Scientist: The target is a thiol:disulfide interchange protein from Betaproteobacteria: MKRIWLTLMFAASLASAVHADDAAVRATLQKVFPGKPVQDIQKTPVSGVVEAAVAGQVFYVTEDGRFILGGPLFDVAADRNLTDARLDKLNAIPFDSLNLDWSITLVKGNGERRIAIFEDPDCPYCKALEETLRSVDNLTIHVFLYPIDQLHPQAAAKSRAVWCAPDRATAWEEIMHNGTVPAGPADCATPIADIAALAARHRINGTPTTILSDGSRLVGALPRAKLEQALQKAAARSPMNSQPKNKVGK

The starting nanobody, numbered sequentially along its chain, is: EVQLVESGGGVVQPGGSLRLSCAASGFGFDVLPSYWYRQAAGIERELIASISSGGSTNYADSVKGRFTISRDNSENTMYLQMNSLRAEDTGLYYCVKVIARRGPDNLGSEQVHWGQGTLVTVSS

Colleague: All structures and effects on binding here come from computed models of the complex, not from measurements.

Scientist: What happens with Glu110Thr and His113Ser, both in the binder's CDR3?

Colleague: The design is a poorer predicted binder. Originally, Glu110 rests against the target's Cys123, Tyr125 and Leu151, hydrogen-bonds to its His152 and pairs backbones with its Thr207. Binder His113 hydrogen-bonds to target Asn205. The shorter replacements may not reach these partners, but the variant cannot be placed reliably, and neither edit can be blamed alone. The starting design stays.

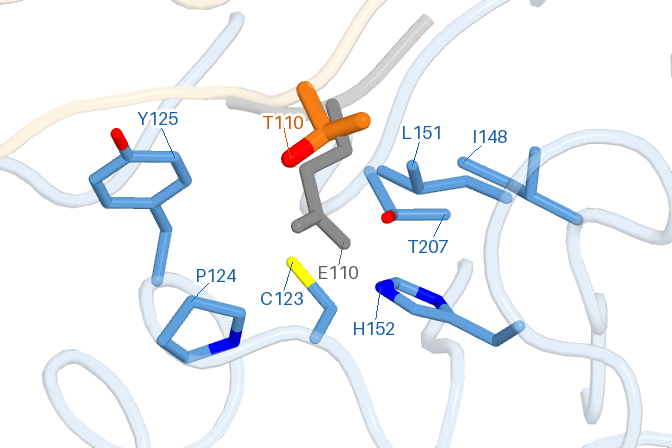
Glu110Thr, with the old side chain gray, the new one orange, and target residues including Cys123, Tyr125 and His152 blue. Each close-up shows one of several predicted models, with close polar atoms joined by dashes; the text goes by what most predictions agree on, which may be fewer bonds.

Scientist: What about Tyr35Ala in CDR1 with Ser109Asn in CDR3?

Colleague: That pair is predicted to be severely damaging and is dropped. Binder Tyr35 only grazes target Gln150, while binder Ser109 lies lightly against the target's Tyr125, Thr207, Pro208, Val219 and Gly220. Asparagine might crowd that space, or losing the tyrosine ring might weaken the loops' support. With no dependable model of the new complex, both are guesses.

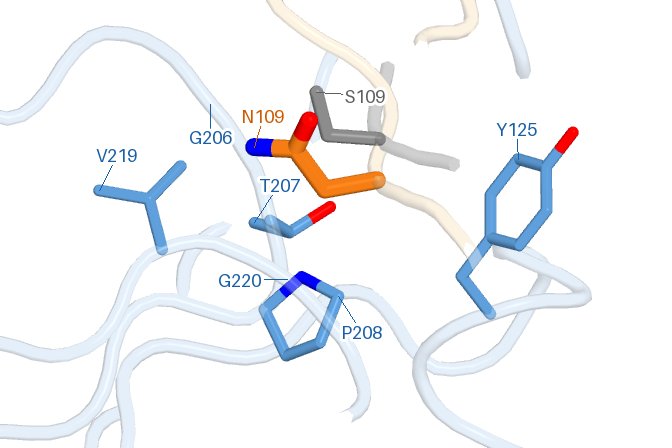
Ser109Asn near target Tyr125, Thr207, Pro208, Val219 and Gly220.

Scientist: And Ala100Asn, in CDR3?

Colleague: It is predicted to be advantageous. Alanine hardly reaches target Tyr125, whereas asparagine packs against it. The longer side chain probably covers more of the ring, and a polar amide is a reasonable neighbor for tyrosine. This becomes the best design so far.

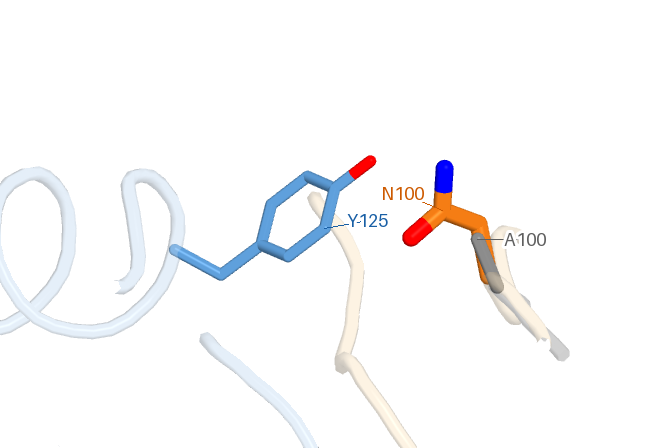
Ala100Asn beside target Tyr125.

Scientist: How does adding Asn106Gly, further along CDR3, compare?

Colleague: It is predicted to be tolerated, with no gain, so it is not kept. Binder Asn106 hydrogen-bonds to the backbone of target Val219 and Ala221 and lies against target Gly220 and Leu222. Glycine makes no lasting contact. Binder Arg102 and Leu107 also lose hydrogen bonds, but new contacts may compensate, including binder Asn100 bonding to target Tyr125 and binder Leu107 meeting target Leu222.

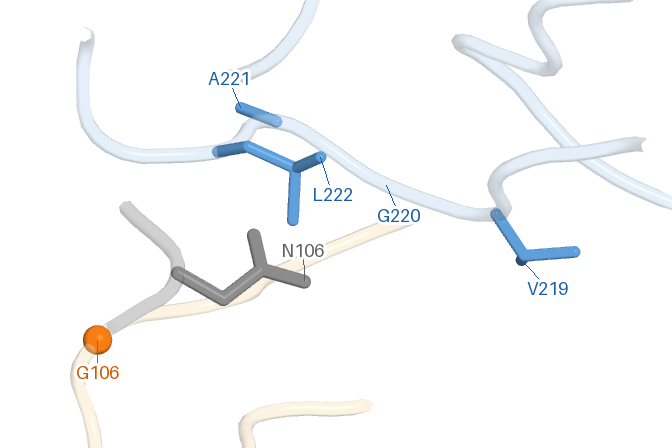
Asn106Gly with target Val219, Gly220, Ala221 and Leu222.

Scientist: What does Tyr35His do in CDR1?

Colleague: It gives a better predicted binder and is carried forward with Ala100Asn. In the Ala100Asn design, Tyr35 packs against target Gln150 and hydrogen-bonds to its backbone. Histidine does the same, so these contacts do not explain the gain. The smaller ring may let its neighbors settle: binder Phe27 now meets target Phe74, binder Val98 reaches target Gln150, and binder Val112 gains a backbone hydrogen bond to target Asn205.

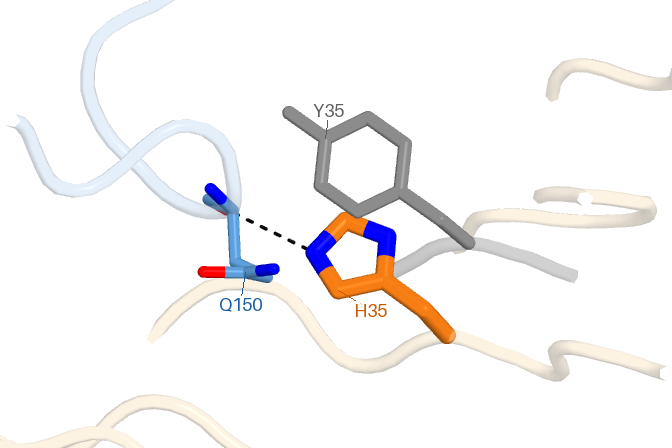
Tyr35His beside target Gln150.

Scientist: How about Phe27Leu in CDR1 with Glu110Tyr in CDR3?

Colleague: Together they are predicted to be tolerated, and the best design so far is unchanged. Leu27 gives up the contact with target Phe74. Tyr110 retains glutamate's packing and its backbone pairing with target Thr207, but rests against target His152 instead of hydrogen-bonding to it. This suggests that a negative charge is not essential here, although the edits could be offsetting each other.

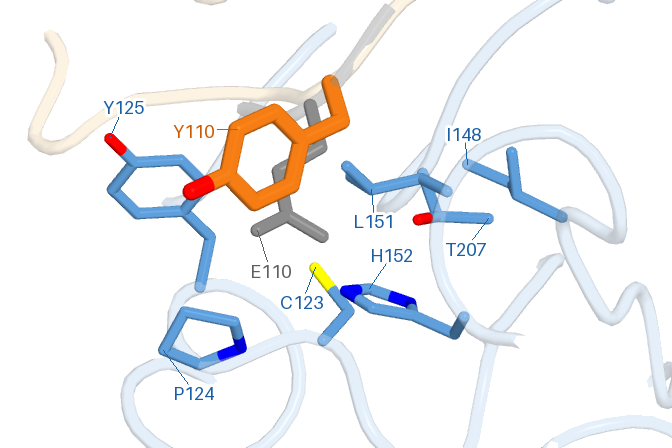
Glu110Tyr among target Cys123, Pro124, Tyr125, Leu151, His152 and Thr207.

Scientist: And Asn106Tyr with Glu110Leu?

Colleague: A far poorer predicted binder results, so neither edit is kept. Leucine cannot reproduce glutamate's hydrogen bond to target His152, and tyrosine may be too bulky where asparagine meets the backbone of target Val219 and Ala221. The variant's position on the target is too uncertain to tell which matters.

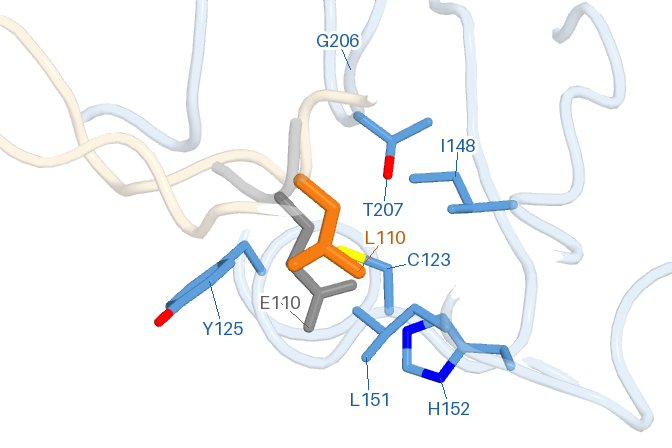
Glu110Leu, overlaid on the earlier design's pose, near target Cys123, Tyr125, His152 and Thr207.

Scientist: What comes of Pro33Ala in CDR1 and Arg102Lys in CDR3?

Colleague: The combination is predicted to be advantageous, and both edits join the best design so far. Proline packs against target Leu151, which alanine only brushes. Lysine keeps arginine's packing against target Tyr125 but loses the hydrogen bond, while binder Asn100 gains one to that tyrosine. The binder also shifts, losing the contact of its Phe27 with target Phe74 and the bond from its Tyr37 to target Gln150. The overall fit may improve, but the contacts give no clear explanation, and neither edit can take the credit alone.

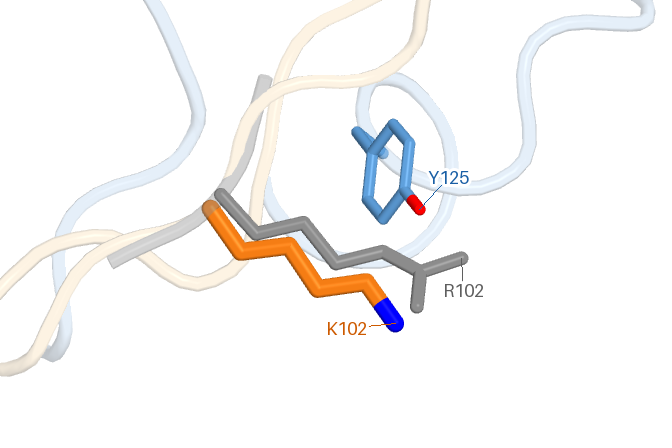
Arg102Lys beside target Tyr125.

Scientist: What about the neighboring edit, Gly103Thr?

Colleague: Predicted binding is about the same, so glycine stays. Neither residue holds a contact with the target, which probably leaves room for a small side chain without rewarding it.

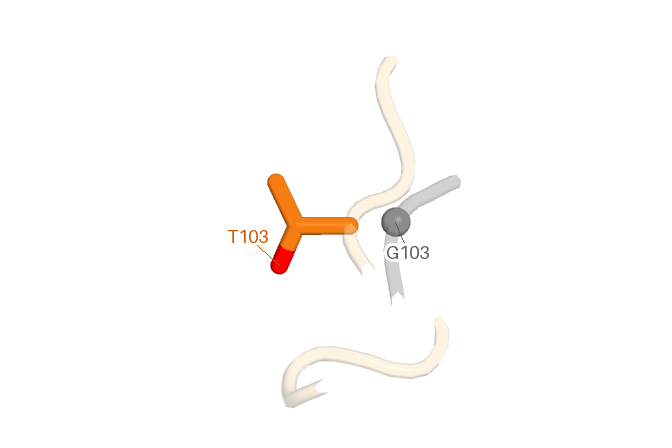
Gly103Thr, with no target residue close enough to be drawn.

Scientist: And Gln111His, also in CDR3?

Colleague: This edit is predicted to be tolerated, but is not retained. Glutamine skims the target's Asn205, Gly206 and Val219, whereas histidine hydrogen-bonds to Asn205 and packs against Gly206. Added contacts need not help, perhaps because a polar group gives up bonds to water to make them.

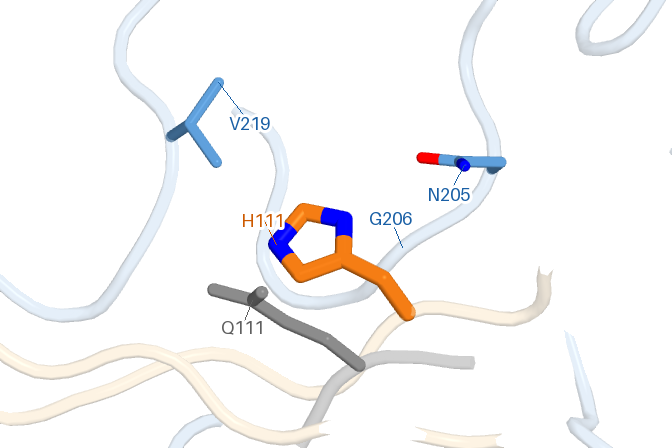
Gln111His with target Asn205, Gly206 and Val219.

Scientist: How do Asn106Tyr and Glu110Leu fare now that the binder carries Ala33 and Lys102?

Colleague: Again they are predicted to be severely damaging, and are discarded. Binder Asn106 and Glu110 still hydrogen-bond to the same partners before the edits, and afterward no trustworthy arrangement emerges. The repeat suggests that the trouble lies in one or both edits, whichever of these two designs carries them.

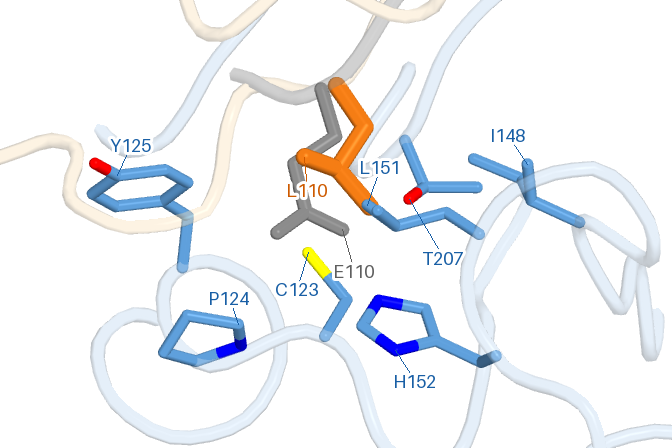
Glu110Leu, superimposed on the earlier design's pose, with target Cys123, Pro124, Tyr125 and His152.

Scientist: What does Val112Ser do in CDR3?

Colleague: It makes a poorer predicted binder, so valine stays. Valine nestles against the target's Ile148 and Gln150 and pairs backbones with its Asn205. Serine keeps that pairing and hydrogen-bonds to Gln150, but loses the packing and a further bond to Asn205. A hydroxyl seems a poor exchange for nonpolar surface next to isoleucine.

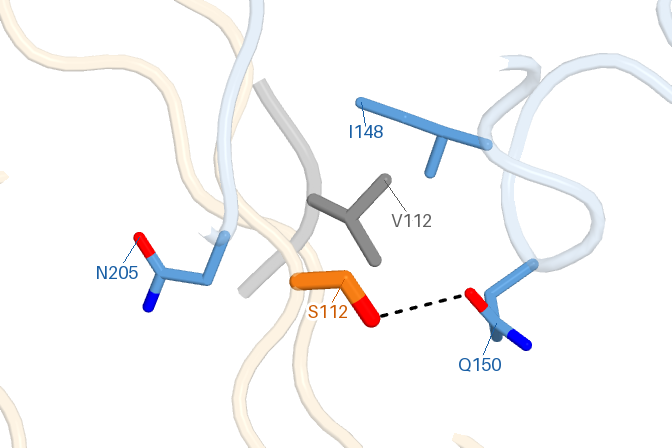
Val112Ser with target Ile148, Gln150 and Asn205.

Scientist: And Val98Met, near the start of CDR3?

Colleague: That is predicted to be damaging and is left out. Both side chains pack against target Gln150 and Leu151. With methionine, however, binder His35 loses its hydrogen bond to the Gln150 backbone, and binder Val112 no longer rests on Gln150. The longer side chain probably disturbs its neighbors while preserving its own contacts.

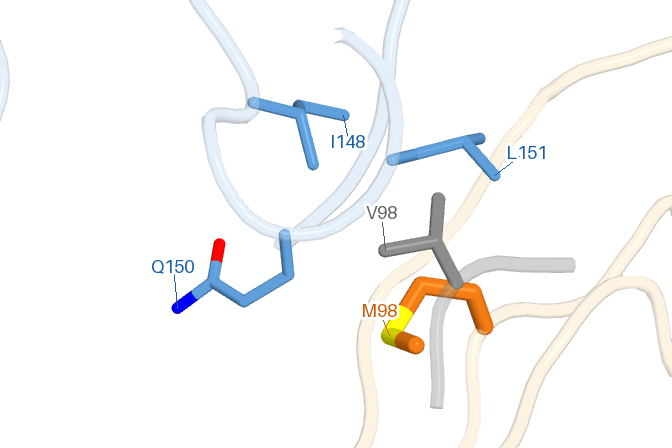
Val98Met near target Ile148, Gln150 and Leu151.

Scientist: How does Asn106Leu compare?

Colleague: It is predicted to be neutral, leaving the best design so far in place. Leucine loses asparagine's hydrogen bonds to the target backbone but still touches target Gly220. Binder Leu107 gains packing against target Leu222 and Pro223, so nonpolar contact may make up the difference.

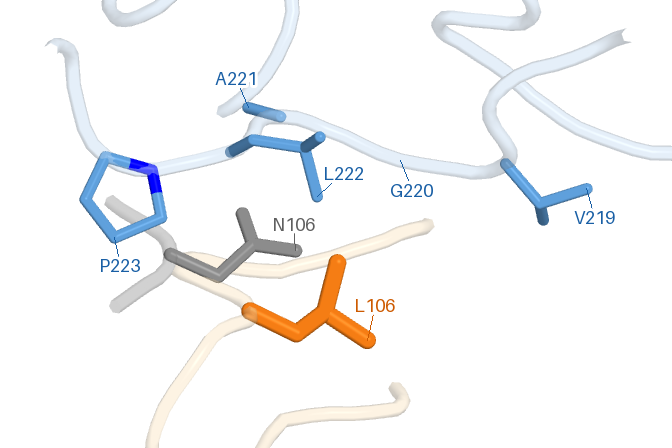
Asn106Leu along target Val219 through Pro223.

Scientist: And Asn106Ser?

Colleague: Serine is also predicted to be tolerated, and is not adopted. It only brushes the target's Val219, Gly220 and Ala221, and binder Lys102 loses its packing against target Tyr125. Since glycine, leucine and serine each perform about as well as asparagine, its hydrogen bonds appear dispensable.

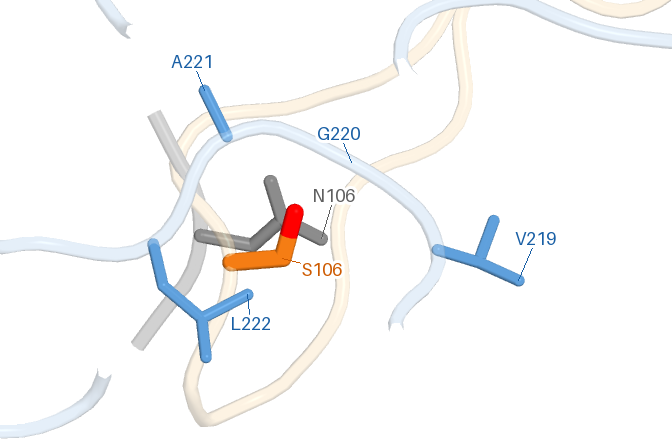
Asn106Ser with target Val219, Gly220, Ala221 and Leu222.

Scientist: Which design is best overall?

Colleague: The one combining Pro33Ala, Tyr35His, Ala100Asn and Arg102Lys. It is a far better predicted binder than the start, with a confidently modelled interface: EVQLVESGGGVVQPGGSLRLSCAASGFGFDVLASHWYRQAAGIERELIASISSGGSTNYADSVKGRFTISRDNSENTMYLQMNSLRAEDTGLYYCVKVINRKGPDNLGSEQVHWGQGTLVTVSS

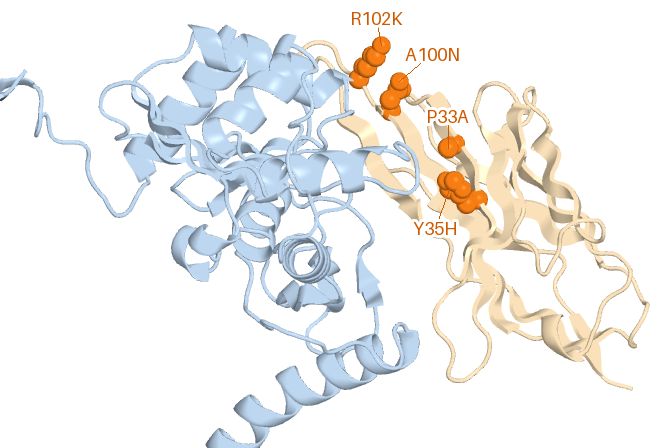
The final complex, with the target pale blue, the binder pale orange and side chains that differ from the start as orange spheres.

Scientist: So what does this target want from a binder?

Colleague: The predictions favor a CDR3 that pairs backbones with the target: binder Leu107 and Gly108 with target Ala221, binder Glu110 with target Thr207, and binder Val112 with target Asn205. Around the target's Ile148, Gln150 and Leu151, they favor compact nonpolar valines at binder positions 98 and 112, with histidine at 35 and Leu32 alongside. Target Tyr125 suits an amide at binder position 100, accompanied by Lys102, while binder Asp105 forms a modelled salt bridge with target Lys226.

Binder position 110 seems to suit a long side chain with a polar end, and 103, 106 and 111 allow some variety. The predictions argue against serine at 112 and methionine at 98. They also disfavor Glu110Thr with His113Ser, and especially Tyr35Ala with Ser109Asn and Asn106Tyr with Glu110Leu, although these edits are judged only as pairs.